Side-chain swaps in a minibinder against holo-[acyl-carrier-protein] synthase

The target, from an Acidimicrobiaceae bacterium: MSTRSSILFKVVSIRTGIDILEVHRMRESILRTPNLRERLFFESEISFAYARANPYGALAARFCAKEAAMKALGKGMRGARFREIEVIRLPTGEPTLRFFGGAKETFLELGVVSLSVSMSHSETIASALCAFVIDEEVTPRS

The starting binder, 90 residues long: MSSDSEIAKRFAKSLMEYMKEDMAILKSIREEQRERGGSYTESERKEILEVLDLMMEDAEEFREVVKETGDEEGLKEVKVIKAFIKEFKQ

A model of the two together, with the target as the first chain:
Amino acid sequence: MSTRSSILFKVVSIRTGIDILEVHRMRESILRTPNLRERLFFESEISFAYARANPYGALAARFCAKEAAMKALGKGMRGARFREIEVIRLPTGEPTLRFFGGAKETFLELGVVSLSVSMSHSETIASALCAFVIDEEVTPRS
Amino acid sequence: MSSDSEIAKRFAKSLMEYMKEDMAILKSIREEQRERGGSYTESERKEILEVLDLMMEDAEEFREVVKETGDEEGLKEVKVIKAFIKEFKQ
């Protein structure tokens, strides 16, 4: 009985986005424009951040993650919004993204087969990177 | 100025960019219909309604943010956008 012995290399593309932000800019913006926090973040993200020693670092990192994801999504049929992208944590503690609305539609249209997001912050700087792996042979095009 | 709300300004700029893209889409659909003649197709009508709804949501949110940051030029821009939406619905 022969077994499958060949491996085909799939054609993939990679879409990425990166963003960086000074933490004090997030702090100052939230304090001066209180409704901004709820415009940018889900309640789950706010609750997570305010449980941390540096809430504004955690919020800044999530802002960067959303911006990075928006860049990786591209324009699509309509632009992705901050409240359409949620940073969540897997049971392992690893961050990932959940998409809603138009961002979800764009994400599905791209045919993303793998998603990775990474966030980091110090007391002064936050950054995030988002990467999508797209399988070109399984993605329908219009 | 209430200018240390830089993230609020970045957020508002994003909304304005979305609305400008939406206006371009609507103008393109209208131009194609005018060249073709007749009524909008079912697909075009659905897209128009979806885009107009998103634009109105973005315009209201943009208005609130620019009001909070004291951006008087932004308030004038909102009026232009809402006039476009009203005109297009007619």
């Amino acid at each position: 009985m022969s077994t499958r012995s060949s491996i085909l290399f799939k054609v993939v593309s990679i879409r990425t986005g990166i963003d960086i932000l000074e933490v004090h800019r997030m702090r100052e913006s939230i304090l001066r424009t209180p409704n901004l926090r709820e415009r940018l973040f889900f309640e789950s993200e706010i609750s997570f951040a305010y449980a941390r020693a540096n809430p504004y670092g955690a919020l800044a990192a999530r802002f960067c993650a959303k911006e990075a994801a928006m860049k990786a999504l591209g324009k699509g049929m309509r632009g992705a919004r901050f409240r359409e992208i949620e940073v969540i944590r897997l049971p392992t503690g690893e961050p990932t993204l959940r998409f809603f609305g138009g961002a979800k539609e764009t994400f599905l249209e791209l045919g993303v087969v793998s998603l990775s997001v990474s966030m980091s912050h110090s007391e002064t700087i936050a950054s995030a990177l988002c990467a999508f792996v797209i399988d070109e042979e399984v993605t329908p095009r219009s | 100025m209430s200018s240390d709300s830089e993230i609020a300004k970045r957020f508002a700029k994003s909304l304005m960019e979305y609305m400008k893209e939406d206006m371009a889409i609507l103008k393109s659909i209208r131009e194609e219909q005018r060249e073709r003649g007749g009524s909008y197709t079912e697909s075009e009508r659905k897209e128009i309604l979806e885009v107009l709804d998103l634009m109105m949501e973005d315009a209201e949110e943009f208005r609130e943010v620019v009001k909070e940051t004291g951006d008087e030029e932004g308030l004038k821009e909102v009026k232009v956008i809402k006039a476009f939406i009203k005109e297009f619905k007619q």

The binder's first helix lies across a hydrophobic patch formed by target Leu21, Met26, Leu36, Leu40, Phe63 and Phe82, with target Asp19 and Glu67 alongside. Its second helix runs past target Arg39, and both helices reach a target loop that includes Lys75, Met77, Arg78 and Arg81. All structures and outcomes here are a model's predictions, and none has been checked by experiment.

Each variant is built on the current lead, initially the starting binder, and compared with it. Swapped residues always belong to the binder.

1. Isoleucine 7 to tryptophan is paired with leucine 54 to tyrosine. Ile7 nestles among target Leu21, Met26, Ser29, Leu36 and Phe63, while Leu54 rests on target Arg78. The modelled interaction gets far weaker, and no reliable pose emerges. Tryptophan may be too bulky for the hollow that isoleucine fills, though Tyr54 could also contribute.

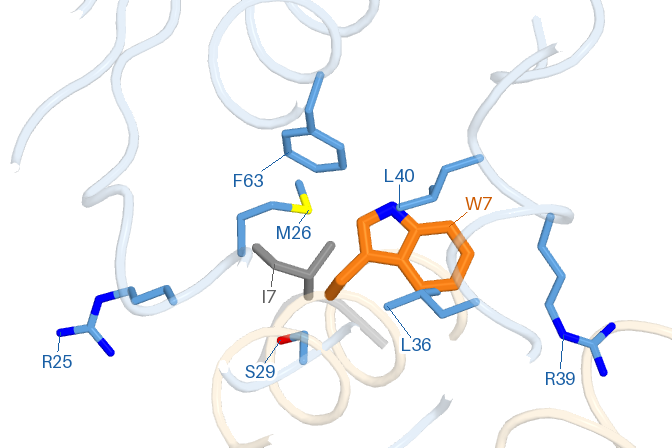
Isoleucine 7 to tryptophan, overlaid on the earlier pose near target Met26, Leu36 and Phe63, with the old side chain gray, the new one orange and target residues blue. Throughout, dashed lines are the polar contacts of just the one model drawn; only those that persist from model to model count as bonds in the text.

2. This variant changes arginine 10 to leucine, tyrosine 18 to tryptophan and glutamate 21 to glutamine. Arg10 forms salt bridges with target Asp19 and Glu67, Tyr18 lies against target Gly79 and Arg81, and Glu21 pairs with target Lys75. The modelled interaction weakens sharply, leaving the binder's placement uncertain. Lost charge pairs or crowding by tryptophan could be responsible.

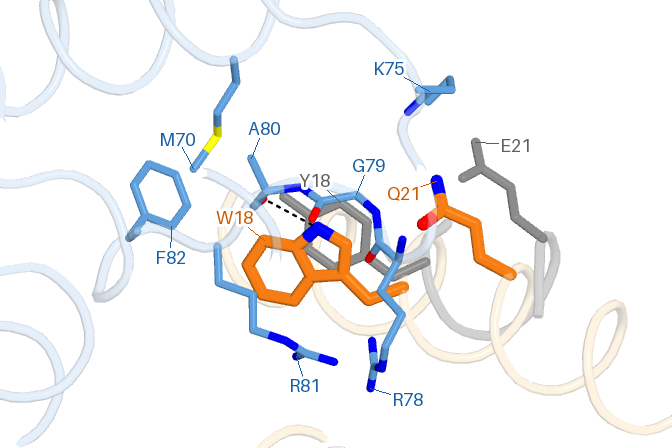
Tyrosine 18 to tryptophan and glutamate 21 to glutamine, beside target Lys75, Gly79 and Arg81.

3. The swaps are alanine 8 to lysine, glutamate 21 to valine and aspartate 22 to glycine. Ala8 sits against target Thr33 and Leu36, Glu21 pairs with target Lys75, and Asp22 has no steady partner. The result is a much weaker modelled interaction with no dependable pose. Lysine may not fit alanine's space, and glycine may loosen the helix.

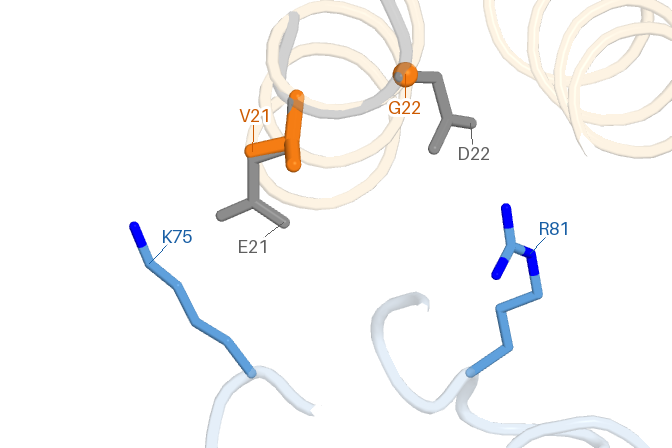
Glutamate 21 to valine and aspartate 22 to glycine, overlaid on the earlier pose near target Lys75 and Arg81.

4. Glutamate 61 to lysine comes with glutamate 68 to glutamine. Both glutamates form salt bridges with target Arg39, and Glu68 also touches target Thr33 and Asn35. The modelled interaction gets weaker, and the pose is uncertain. Removing these acids while placing a positive charge near the arginine is a plausible cause.

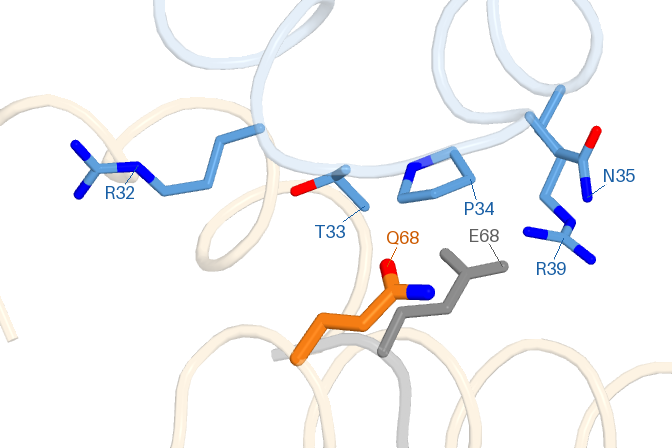
Glutamate 68 to glutamine, near target Thr33, Asn35 and Arg39.

5. Glutamate 61 to arginine and glutamate 64 to lysine both replace salt-bridge partners of target Arg39. Here the modelled interaction is far weaker, and the model cannot place the binder with confidence. The reversed charges probably turn attraction to that arginine into repulsion.

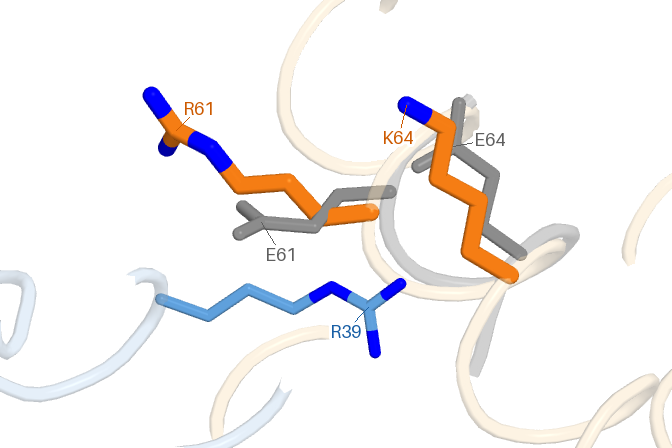
Glutamate 61 to arginine and glutamate 64 to lysine, by target Arg39.

6. This variant takes aspartate 4 to arginine and aspartate 58 to glycine. Asp4 only grazes target Arg32, whereas Asp58 forms a salt bridge with target Arg81. The modelled interaction weakens. Arg4 and Gly58 make only faint contact with those residues. Binder Asp22 picks up target Arg78, but binder Leu54 leaves it, and binder Glu68 loses its bridge to target Arg39. Glycine's lack of a side chain and poor helix-forming tendency may be part of the cost.

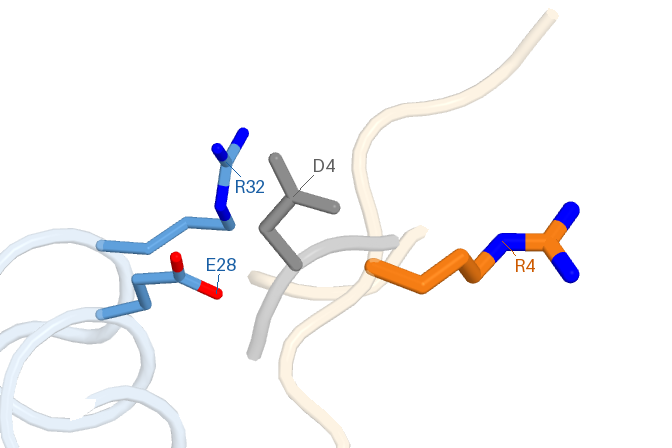
Aspartate 4 to arginine, near target Glu28 and Arg32.

7. Glutamate 21 to methionine is combined with leucine 54 to valine. The old residues contact target Lys75 and Arg78, respectively. A large drop in the modelled interaction follows, with no trustworthy pose. Methionine cannot form glutamate's salt bridge, and valine is shorter than leucine and less suited to a helix; either could matter.

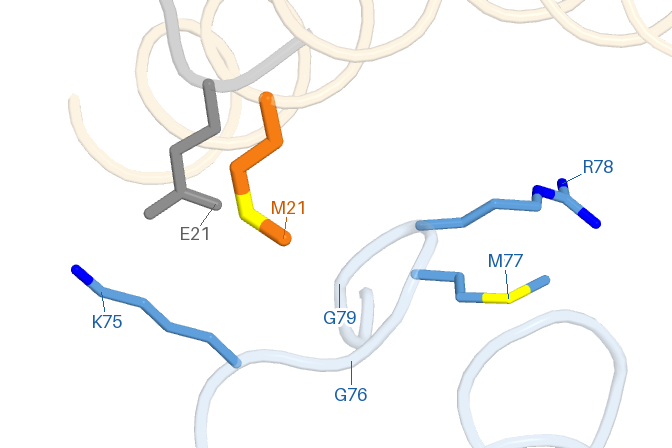
Glutamate 21 to methionine, beside the target loop from Lys75 to Gly79.

8. The swaps are phenylalanine 11 to leucine, serine 14 to alanine and glutamate 68 to isoleucine. Phe11 presses against target Arg39, Leu40 and Phe82, Ser14 brushes that same Phe82, and Glu68 meets target Thr33, Asn35 and Arg39. The modelled interaction becomes much weaker and the pose unreliable. Leucine may underfill the space of the aromatic ring, although that swap is not tested alone.

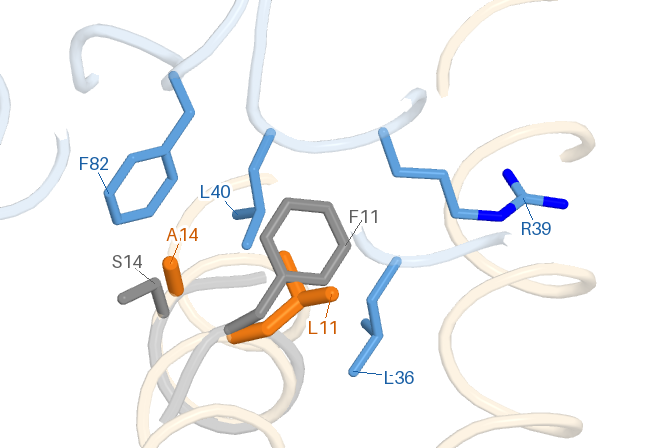
Phenylalanine 11 to leucine and serine 14 to alanine, near target Leu36, Leu40 and Phe82.

9. Glutamate 6 to tyrosine is paired with glutamate 68 to glutamine. Glu6 forms a salt bridge with target Arg25, and Glu68 one with target Arg39. The modelled interaction gets stronger, and this variant becomes the current lead. Tyr6 lies on target Leu21 and Arg25, and Gln68 on target Thr33 and Pro34. The ring plausibly extends the hydrophobic contact, though the credit cannot be divided. Since Gln68 also appears in variant 4, the loss there more likely involves Lys61.

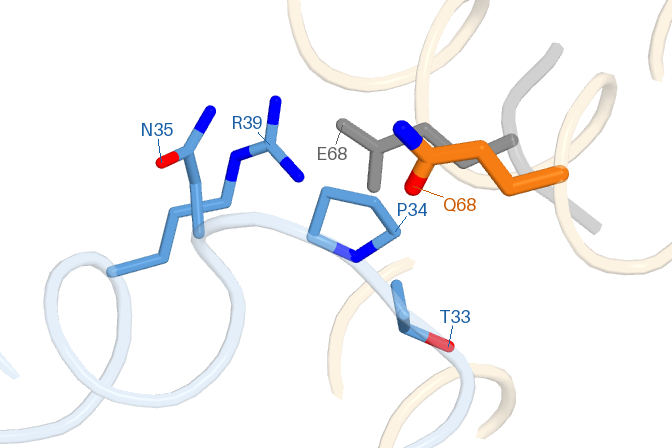
Glutamate 68 to glutamine, near target Thr33, Pro34 and Arg39.

10. This variant changes aspartate 4 to glutamate, isoleucine 7 to arginine and valine 65 to aspartate. In the current lead, Asp4 pairs with target Arg25 close to target Glu28, Ile7 fills the hydrophobic patch, and Val65 leans on target Arg39. The modelled interaction falls off steeply, and no convincing pose is found. Arginine, like tryptophan, probably fits poorly in isoleucine's place, and it would bury a charge as well.

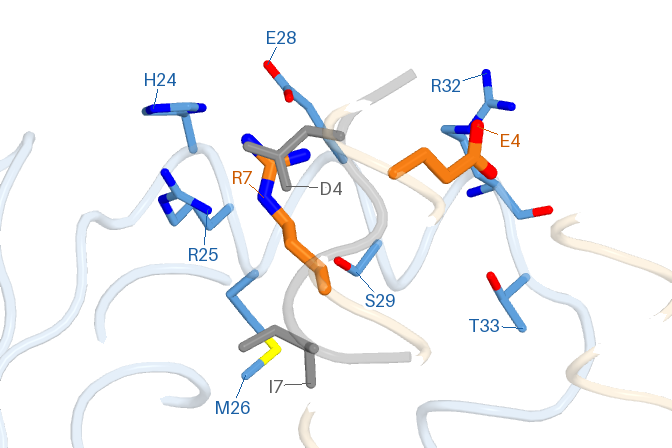
Isoleucine 7 to arginine and aspartate 4 to glutamate, overlaid on the earlier pose near target Arg25, Met26, Glu28 and Ser29.

11. The swaps are aspartate 4 to glycine, tyrosine 18 to asparagine and aspartate 58 to asparagine. Asp4 sits by target Arg25 and Glu28, Tyr18 covers target Gly79 to Arg81, and Asp58 pairs with that Arg81. The modelled interaction strengthens, making this the current lead. Gly4 forms a backbone hydrogen bond with target Ser29, and Asn18 keeps tyrosine's bond to the target Ala80 backbone. Target Arg81 hydrogen-bonds to Asn58 and gains a salt bridge with binder Glu57. Relieving repulsion from target Glu28 while preserving polar contacts may explain the gain.

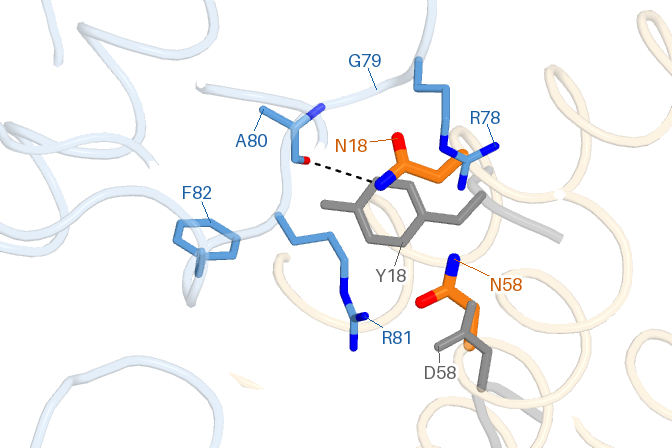
Tyrosine 18 to asparagine and aspartate 58 to asparagine, beside target Gly79, Ala80 and Arg81.

12. This variant takes aspartate 22 to glutamine, isoleucine 25 to phenylalanine and valine 51 to leucine. Asp22 and Ile25 barely reach target Arg78 and Met77, respectively, and Val51 has no steady contact. A stronger modelled interaction results, and all three swaps carry forward. Phe25 and Leu51 both settle against target Met77, Gln22 hydrogen-bonds to the target Arg78 backbone, and binder Glu50 pairs with that arginine's side chain. The larger residues appear to close a gap beside the loop.

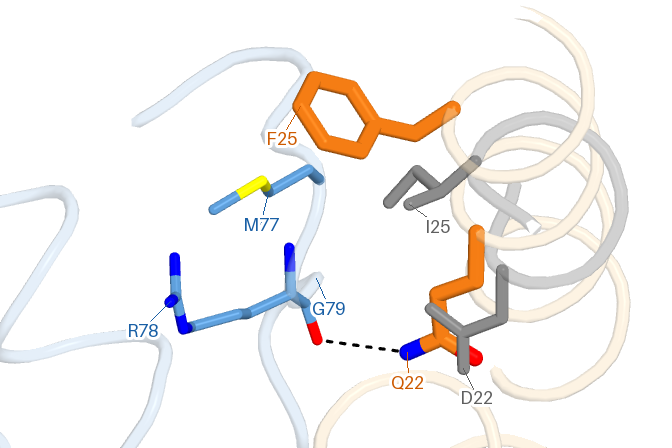
Aspartate 22 to glutamine and isoleucine 25 to phenylalanine, near target Met77 and Arg78.

13. The swaps are serine 5 to asparagine, arginine 10 to phenylalanine and glutamine 68 to methionine. Ser5 skims target Ser29, Arg10 bridges target Asp19 and Glu67, and Gln68 rests on target Thr33 and Pro34. The modelled interaction is essentially unchanged, so the current lead stays. Asn5 hydrogen-bonds to target Thr33, Phe10 contacts target Phe63, Glu67 and Phe82, and Met68 spreads toward target Leu36 and Arg39. These new contacts may offset the lost salt bridges.

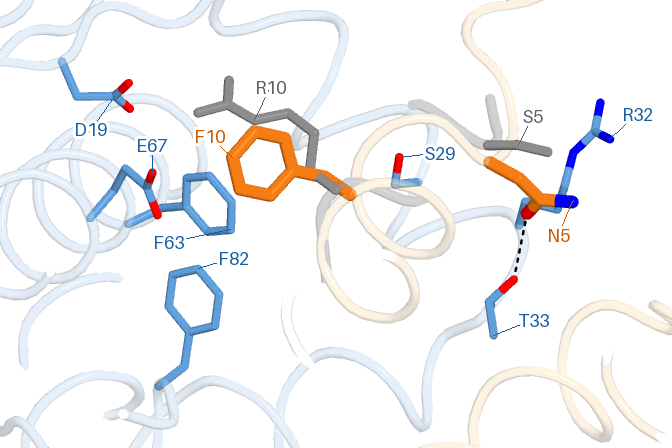
Arginine 10 to phenylalanine and serine 5 to asparagine, near target Thr33, Phe63, Glu67 and Phe82.

14. This variant changes tyrosine 6 to phenylalanine, leucine 51 to arginine and asparagine 58 to glutamine. Tyr6 lies on target Leu21 and Arg25, Leu51 on target Met77, and Asn58 now only brushes target Arg81. The modelled interaction gets weaker. Phe6 keeps tyrosine's contacts and Gln58 reaches the arginine, but Arg51 leaves the methionine and lies against target Arg78, which loses its bridge to binder Glu50. Repulsion between these like charges is the likeliest cause.

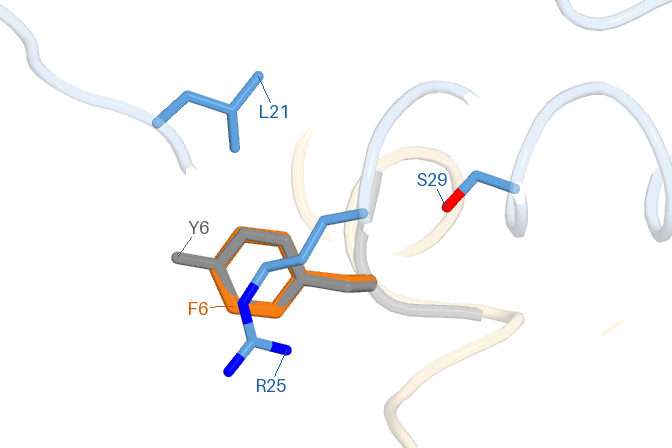
Tyrosine 6 to phenylalanine, near target Leu21, Arg25 and Ser29.

15. The swaps are glutamate 21 to valine, glutamate 50 to arginine and glutamate 61 to leucine. Glu21 touches target Lys75, Glu50 pairs with target Arg78 near target Glu105, and Glu61 bridges target Arg39 and Arg81. The modelled interaction comes out weaker. Val21 adds contact with target Met77, and Arg50 pairs with target Glu105 but sits close to the like-charged target Arg78. Leu61 still touches target Arg39, without any salt bridge. The less favorable charge pattern probably outweighs the gains.

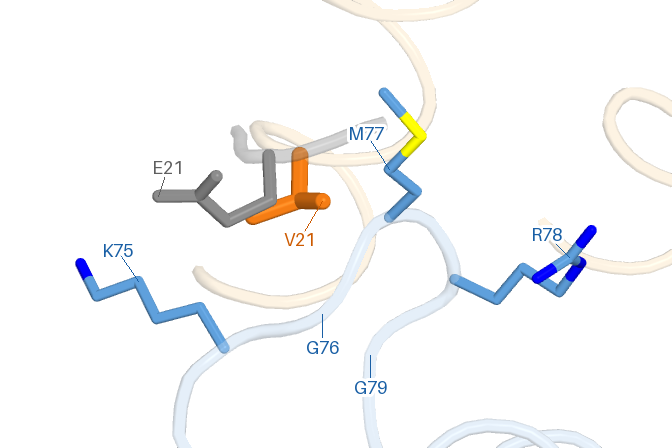
Glutamate 21 to valine, near target Lys75 and Met77.

16. This variant takes alanine 8 to glutamine, glutamate 57 to tyrosine and valine 65 to tryptophan. Ala8 fits against target Thr33 and Leu36, Glu57 pairs with target Arg81, and Val65 touches target Arg39. The modelled interaction is far weaker, with no settled pose. Crowding at positions 8 and 65 and the lost salt bridge are all possible reasons.

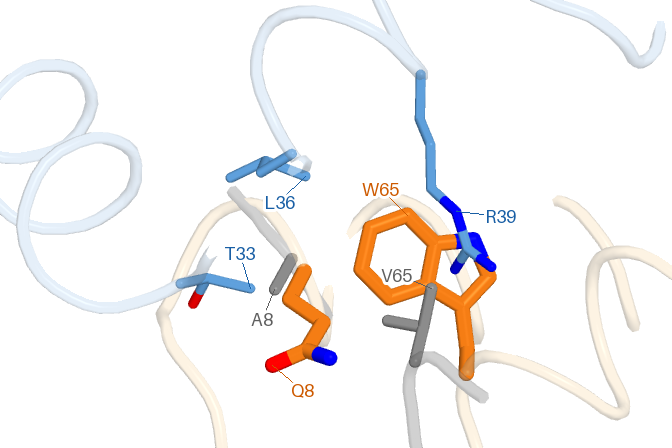
Alanine 8 to glutamine and valine 65 to tryptophan, near target Thr33, Leu36 and Arg39.

The best design is variant 12, which also carries the swaps of variants 9 and 11. Its pose is confidently predicted, and its modelled interaction is far stronger than the starting binder's.

Its sequence: MSSGSYIAKRFAKSLMENMKEQMAFLKSIREEQRERGGSYTESERKEILELLDLMMENAEEFREVVKQTGDEEGLKEVKVIKAFIKEFKQ

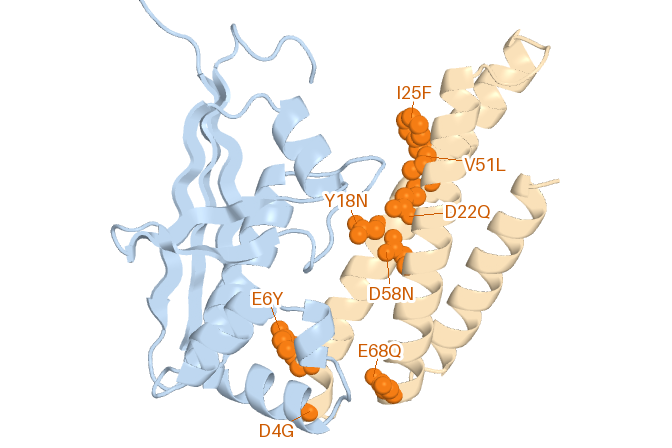
The final complex, with the target pale blue, the binder pale orange and side chains that differ from the start as orange spheres.

Because the swaps come in groups, the preferences at single positions are inferences. The predictions favor a close hydrophobic fit along the binder's first helix: a branched isoleucine at 7, a small alanine at 8 and aromatic rings at 6 and 11, covering the patch around target Leu21, Leu36, Phe63 and Phe82. Binder position 10 appears to accept either an arginine for target Asp19 and Glu67 or a phenylalanine for the neighboring rings.

At the target loop, the predictions favor hydrophobic binder residues at 25 and 51 against target Met77, leucine at 54 against target Arg78, and amides at 18 and 22 that hydrogen-bond to the loop's backbone. Binder glutamates at 50, 57 and 61 complement target Arg78, Arg81 and Arg39, while neutral residues serve at 4, 58 and 68. They disfavor larger or charged side chains at binder positions 7, 8 and 65, a smaller one at 11, and positive charges facing those target arginines.